# Case Study: An Antibody Fv Against the Endoribonuclease Cas2

Target, CRISPR-associated endoribonuclease Cas2 (possibly one domain of it): MQVLLIYDIPSDRLRNRVADLCLDYGLERIQYSAFAGELQRTHQEELMLRIKKRLGKQPGDVRLVPICQRDWMARLERLKPTGGDRPAPGTSPMSGRRGRRG

Starting antibody Fv, VH and VL: VH: QVQLQESGAELVRPGASVKLSCKASGYISIFFSINWVKQRPGQGLEWIGNIITFNGKTNYNQKFKDKATLTVDKSSNTAYIQLSSPTSEDSAVYYCTRLKNSGAYWGQGTTLTVSA VL: DIQLTQSPALMSASPGEKVTMTCSASSSVSAIYWYQQKPRSSPKPWIYLTSNLVSGVPARFSGSGSGTSYSLTISSMEAEDAATYYCQQRRKKPLTFGGGTKLELK

The structures were modelled, and every reported effect on binding rests on a computed judgement of the interface, not on an experiment. Residues are numbered sequentially along each chain, not by an antibody scheme.

The site on Cas2 combined helices, a strand and loops. Its helices offered acidic Asp20 and Asp24, polar Asn16, and a patch formed by Tyr25 and His43. The strand carried Glu28, Arg29 and Ile30, with Tyr32 in a loop nearby. In the starting model, VH Phe31 and Phe54 lay against Tyr25 and His43. From CDR-H3, VH Arg98 formed a salt bridge with Asp24, Lys100 formed one with Asp20, and Asn101 hydrogen-bonded to Asn16 and Arg29. VL covered the strand: Leu49 met Arg29, Arg91 met Ile30, and Lys93 paired with Glu28. This design was the first parent.

Mutant 1. A quick pass on VL Ser51Pro: predicted to be binding-neutral, so the parent stayed as it was. Ser51, in CDR-L2, had only grazed Ala88, Gly90 and Thr91 of the target, and Pro51 held no lasting contact there. So little was at stake in the original contact that its loss probably cost little.

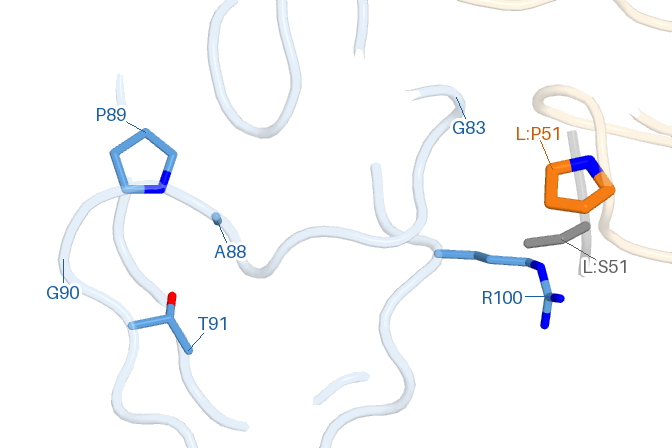
VL Ser51Pro, with the old side chain in gray, the new one in orange, and target residues including Ala88, Gly90 and Thr91 in blue. These views use one predicted model apiece and draw its polar contacts as dashes; the text counts only contacts that most of the models share.

Mutant 2. When VH Asn101Gly + VL Arg91Lys were introduced into the parent, predicted binding declined sharply, and the pair was dropped. Asn101, in CDR-H3, had hydrogen-bonded to target Asn16 and Arg29, touched Ala19, and made a backbone hydrogen bond to Asp20. Arg91, in CDR-L3, had rested on Ile30. The model of the mutant was too uncertain to read new contacts. Glycine has no side chain to replace asparagine's polar contacts, which may have contributed, but the two replacements were not separated.

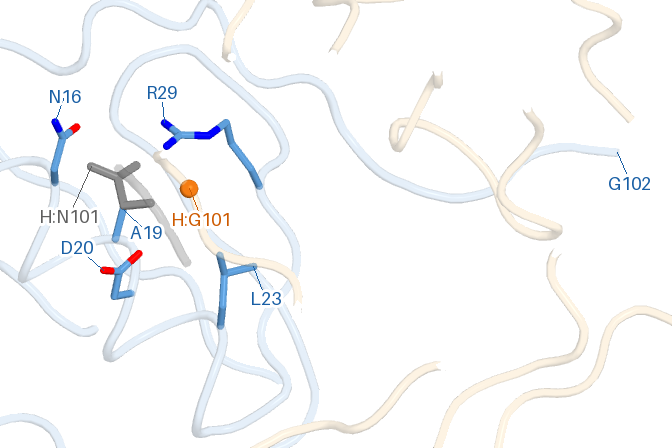
VH Asn101Gly beside target residues Asn16, Ala19, Asp20 and Arg29.

Mutant 3. With VH Ser102Ala + VL Tyr48Glu + VL Leu49Ile, the mutant was predicted to bind Cas2 far less tightly, and the parent was kept. VH Ser102 had lightly touched target Asn16 and Asp20; VL Tyr48, a framework residue, had lightly touched Asn16. VL Leu49, in CDR-L2, had made the firmer contact, against Arg29. No trustworthy arrangement emerged for the mutant. Exchanging an aromatic side chain for a charged one at Tyr48 was the most drastic chemical change, but the blame cannot be assigned within the trio.

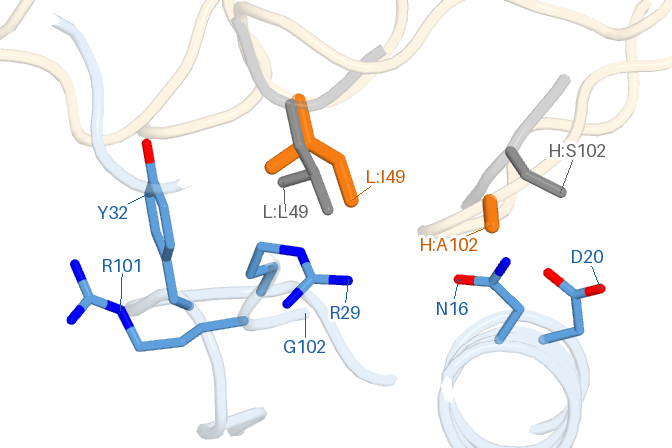
VL Leu49Ile and VH Ser102Ala, laid onto the earlier design's pose, near target residues Asn16, Asp20, Arg29 and Tyr32.

Mutant 4. The computed binding call for VL Ser51Thr against the target was no change, and the parent again stood. Unlike the original serine, Thr51 settled against target Gly84. The modelled pose shifted, and VL Gly65 gained a backbone-to-backbone hydrogen bond with the same glycine. Why these additions brought no predicted benefit is not clear from the contacts; the shift may have offset them.

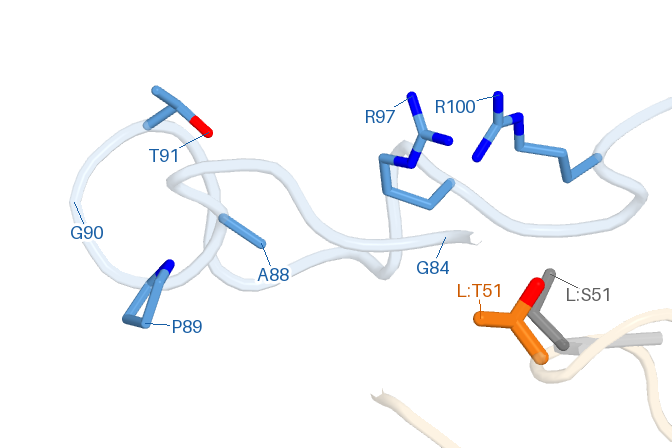
VL Ser51Thr beside target residues Gly84, Ala88, Gly90 and Thr91.

Mutant 5. VH Phe32Tyr + VL Ala31Pro against Cas2: predicted favorable, and this mutant became the new parent. VH residue 32, in CDR-H1, brushed target Asp24 both before and after. VL residue 31, in CDR-L1, changed more: alanine had only brushed Tyr32, whereas proline lay against Arg29. The larger nonpolar surface of proline may have helped, but tyrosine's contribution was not tested separately.

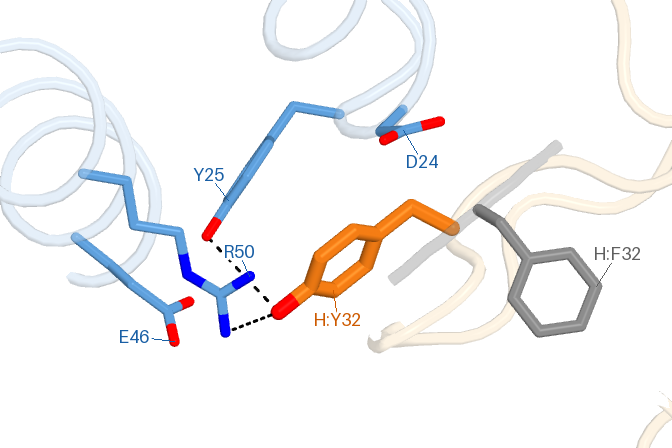
VH Phe32Tyr near target residues Asp24, Tyr25, Glu46 and Arg50.

Mutant 6. A quick pass on VH Ile30Asn + VL Ser30Asn + VL Lys93Arg: together they seemed binding-neutral by prediction, and were not carried forward. VH Ile30, in CDR-H1, lost a slight contact with target Arg50. VL Asn30, in CDR-L1, kept the hydrogen bond to Tyr32 but now leaned on that tyrosine instead of Pro81. VL Arg93, in CDR-L3, preserved both the packing and the salt bridge with Glu28, as expected when one positive charge replaces another.

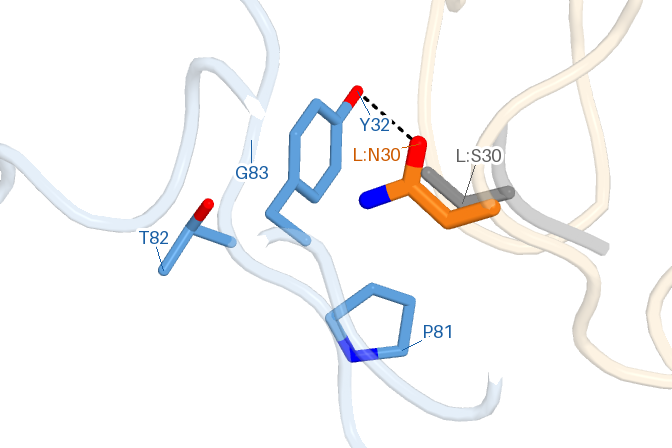
VL Ser30Asn beside target residues Tyr32, Pro81, Thr82 and Gly83.

Mutant 7. When VL Ser30Asp was introduced into the parent, predicted binding held steady, so the parent did not change. Like serine, Asp30 hydrogen-bonded to target Tyr32, and its packing moved from Pro81 to Tyr32. Elsewhere, VH Phe54 lost its contact with Leu39. The retained hydrogen bond may explain why a new negative charge was tolerated here.

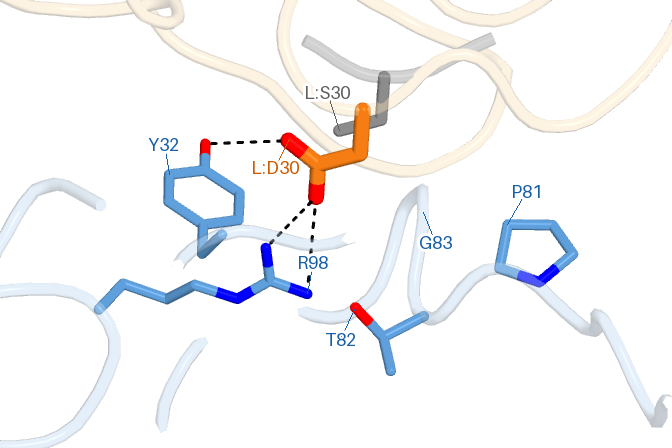
VL Ser30Asp beside target residues Tyr32, Pro81, Thr82 and Gly83.

Mutant 8. With VL Leu49Gln, the mutant was predicted to bind the target far less tightly, and it was set aside. In this parent, Leu49 packed against target Tyr32. The model gave no dependable placement for Gln49. A polar amide is a poorer match than leucine for packing on an aromatic ring, which is a plausible reason; here the replacement stood alone, so the predicted loss belongs to it.

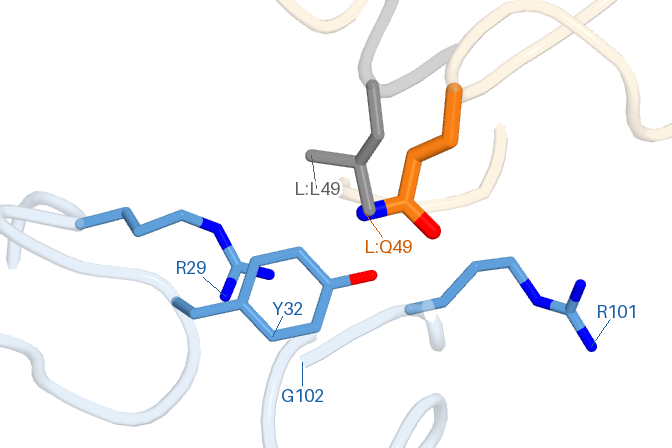
VL Leu49Gln near target residues Arg29 and Tyr32.

Mutant 9. The predicted binding call for VH Ser102Arg against Cas2 was a gain, and the mutant became the parent. Ser102, in CDR-H3, had scarcely met target Asn16 and Asp20. The side chain of Arg102 hydrogen-bonded to the backbone of Asp12 and to Asn16, and packed on Asn16 as well. VL Arg91 regained its contact with Ile30, while VH Phe54 lost Tyr25 and Leu39. The long, polar arginine probably reached partners that serine was too short to engage.

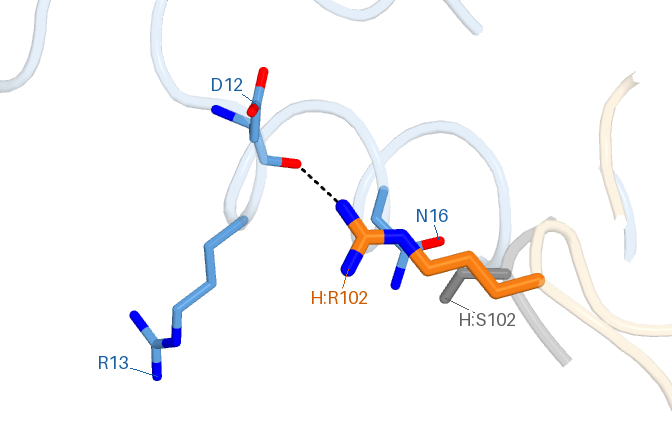
VH Ser102Arg beside target residues Asp12, Arg13 and Asn16.

Mutant 10. VH Ile52Pro + VH Lys100Tyr + VL Arg90Val against the target: predicted strongly unfavorable, and the parent was retained. VH Ile52, in CDR-H2, lost its packing on target Gly26. VH Lys100, in CDR-H3, had packed on Asp20 and formed a salt bridge with it; Tyr100 only skimmed Asp20 and Leu23. VL Arg90, in CDR-L3, lost a faint contact with Arg29. Losing a positive charge opposite an aspartate is a likely contributor, though not an isolated one.

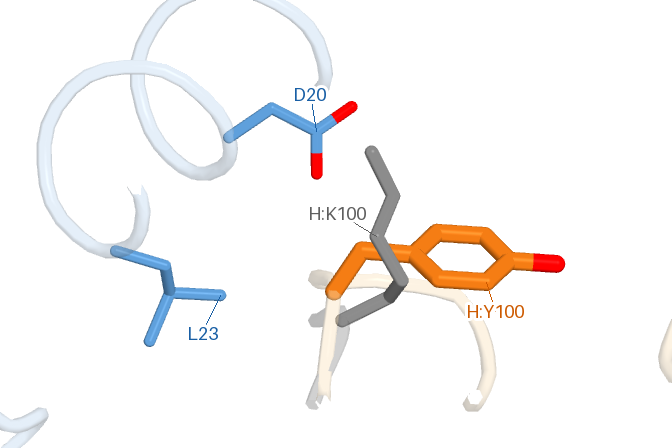
VH Lys100Tyr beside target residues Asp20 and Leu23.

Mutant 11. A quick pass on VH Phe54Tyr + VH Asn101Gly + VL Val29Asn: predicted to hurt binding, so none was adopted. Tyr54, in CDR-H2, still packed on target His43. Gly101 kept the backbone hydrogen bond to Asp20 but lost the contacts with Asn16, Arg29 and Ala19. VL Asn29, in CDR-L1, lost a marginal touch on Pro81. VH Arg102 exchanged its hydrogen bond to Asn16 for a salt bridge with Asp12, and VL Ser28 gained packing on Leu79. These gains apparently did not compensate for the losses, of which those at Asn101 were the most extensive.

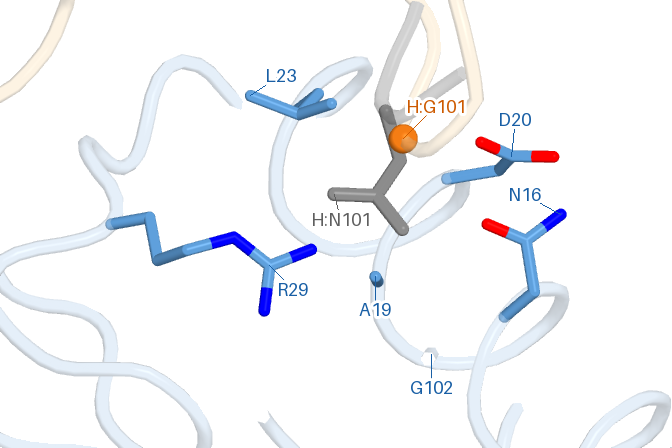
VH Asn101Gly beside target residues Asn16, Ala19, Asp20 and Arg29.

Mutant 12. When VH Ser29Asn + VH Arg102Gly were introduced into the parent, predicted binding declined greatly, and the parent remained. Residue 29, in CDR-H1, touched target Asp24 and Arg50 lightly in either form. At position 102, glycine surrendered every contact that arginine had made with Asp12 and Asn16. VL Arg91 also lost Ile30. The missing arginine side chain is the more visible change, but the pair was tested only together.

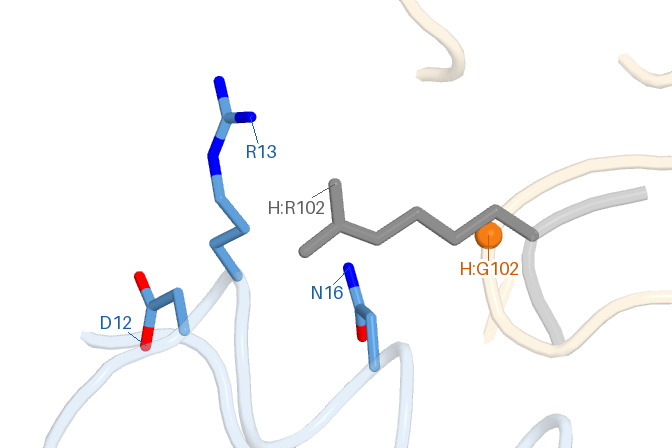
VH Arg102Gly beside target residues Asp12, Arg13 and Asn16.

Mutant 13. With VH Asn55Asp + VL Ser30Gly + VL Lys93Arg, the mutant was predicted to bind Cas2 more tightly, and it became the parent. VH Asp55, in CDR-H2, came into slight contact with target His43, where asparagine had held none. VL Gly30 gave up serine's contacts with Tyr32 and Pro81. VL Arg93 maintained the packing and salt bridge with Glu28. These contacts do not account clearly for the gain, and no single replacement can claim it.

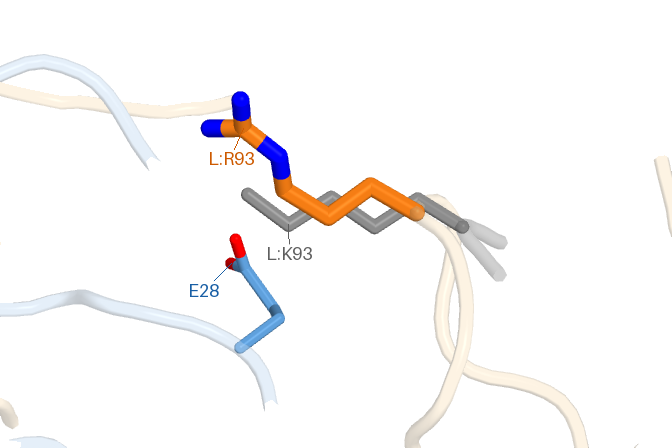
VL Lys93Arg beside target residue Glu28.

Mutant 14. The predicted binding call for VH Lys57Gly + VH Arg98Leu + VL Asn52Leu against the target was a large loss, and the parent stood. VH Lys57 and VL Asn52, in CDR-H2 and CDR-L2, had no lasting target contact in this parent, and neither did their replacements. VH Arg98, in CDR-H3, had formed a salt bridge with Asp24 that uncharged leucine could not form. That lost pairing is the likeliest reason, although the trio was not taken apart.

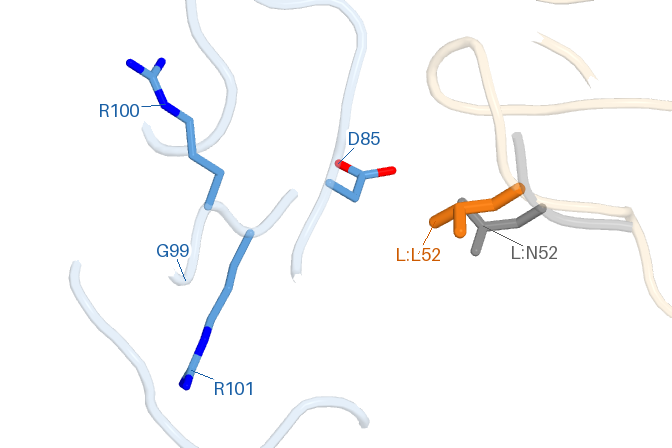
VL Asn52Leu near target residues Asp85, Gly99, Arg100 and Arg101.

Mutant 15. VH Arg102Ser against Cas2: predicted unfavorable, so arginine was kept. This replacement restored the residue of the starting design. Arg102 had hydrogen-bonded to target Asn16 and packed on it; Ser102 managed only a passing touch. The shorter side chain probably left Asn16 poorly engaged.

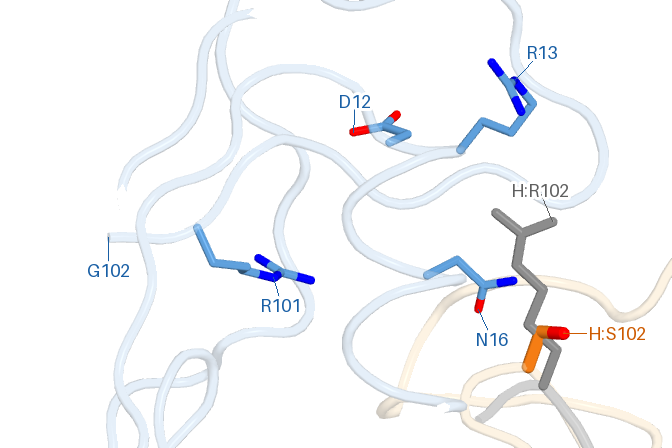
VH Arg102Ser beside target residues Asp12, Arg13 and Asn16.

Mutant 16. A quick pass on VH Leu99Ala + VH Asn101Leu + VL Pro31Asn: together they seemed to hurt binding badly by prediction, and the parent was unchanged. VH Leu99 had made a minor contact with target Leu23. VH Asn101 had supplied its hydrogen bonds to Asn16 and Arg29, and VL Pro31 had packed on Arg29 and Tyr32. The mutant's pose was too unsure to interpret. Leucine cannot replace asparagine's side-chain hydrogen bonds, which may be part of the reason.

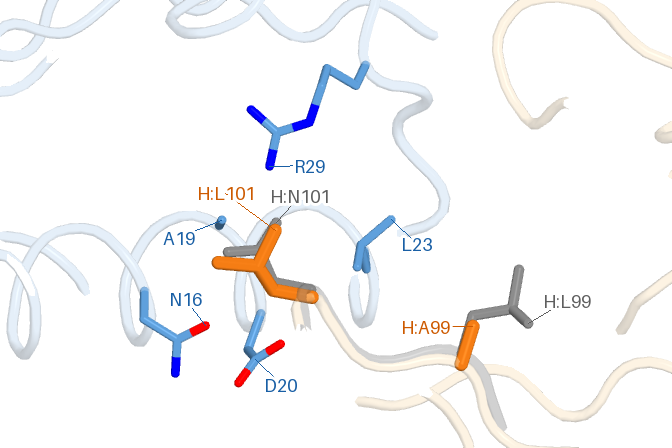
VH Asn101Leu and Leu99Ala, laid onto the earlier design's pose, near target residues Asn16, Ala19, Asp20, Leu23 and Arg29.

Mutant 17. When VH Phe31Leu was introduced into the parent, predicted binding held steady, and phenylalanine was retained. Phe31, in CDR-H1, had packed on target Tyr25, whereas Leu31 made no stable contact. The model thus lost an aromatic contact at no predicted cost, and the contacts do not explain why.

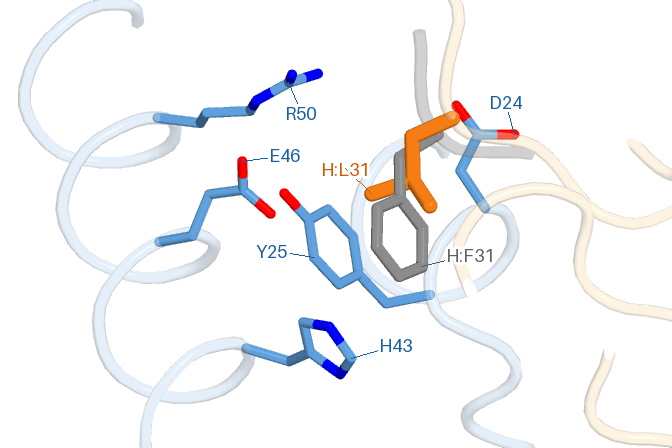
VH Phe31Leu near target residues Asp24, Tyr25, His43 and Arg50.

Mutant 18. With VH Ser29Phe + VH Arg102Ser, the mutant was predicted to bind the target far less tightly, and it was not adopted. Ser29 had hydrogen-bonded to target Arg50, and Arg102 had engaged Asn16. The new arrangement could not be modelled with confidence. Arg102Ser alone had brought a smaller predicted loss in the same parent, so Phe29 probably added harm; its side chain is bulky and cannot hydrogen-bond as serine's does.

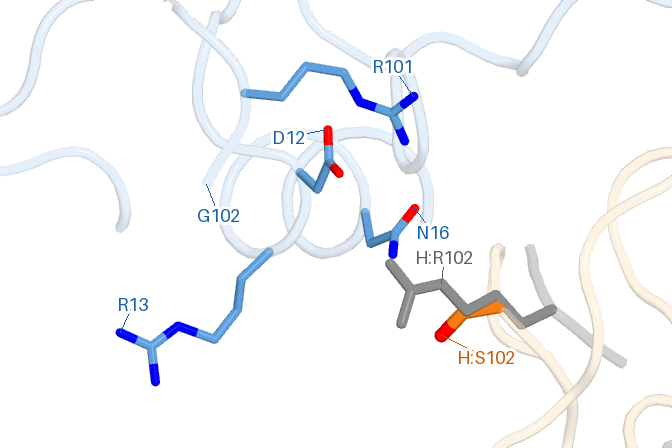
VH Arg102Ser beside target residues Asp12, Arg13 and Asn16.

The best design overall was mutant 13, predicted to bind far better than the starting Fv. It carried VH Phe32Tyr, Asn55Asp and Ser102Arg with VL Ser30Gly, Ala31Pro and Lys93Arg.

Final design, VH and VL: VH: QVQLQESGAELVRPGASVKLSCKASGYISIFYSINWVKQRPGQGLEWIGNIITFDGKTNYNQKFKDKATLTVDKSSNTAYIQLSSPTSEDSAVYYCTRLKNRGAYWGQGTTLTVSA VL: DIQLTQSPALMSASPGEKVTMTCSASSSVGPIYWYQQKPRSSPKPWIYLTSNLVSGVPARFSGSGSGTSYSLTISSMEAEDAATYYCQQRRKRPLTFGGGTKLELK

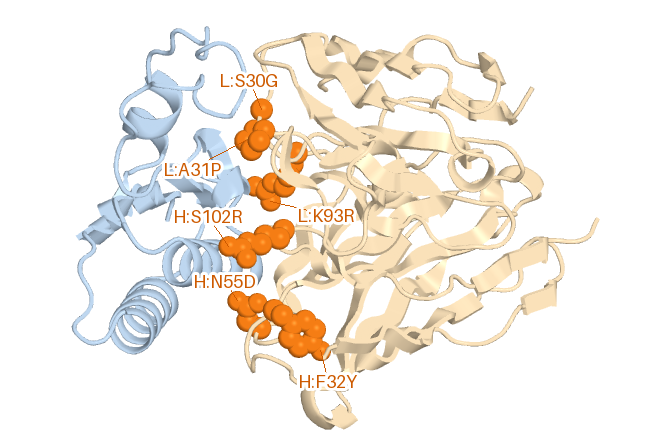
The whole final complex, with Cas2 in pale blue, the Fv in pale orange, and the side chains that differ from the start as orange spheres.

What the predictions favored was a CDR-H3 rich in positive and polar side chains against the acidic helix face of Cas2. The clearest case was VH 102, where arginine engaged Asn16: gaining it helped, and reverting it to serine alone hurt. At VH 98 and 100, positive charges faced Asp24 and Asp20, and mutants that lost either charge fared far worse, though always alongside other changes. VH Asn101 is best kept, since glycine twice and leucine once appeared in losing combinations.

On VL, position 49 called for leucine against Arg29 and Tyr32. Glutamine alone was strongly disfavored, and isoleucine failed only in company, so its own effect is unknown. Position 93 wanted a positive charge for Glu28, which lysine and arginine both supplied. Proline at 31 accompanied a gain, but shared it with VH Tyr32.

Other positions were forgiving. VL 51 accepted proline or threonine, VL 30 accepted aspartate, and VH 31 accepted leucine, all without predicted change. The predictions advise against removing charge opposite the aspartates, shortening VH Arg102, or placing a bulky aromatic at VH 29.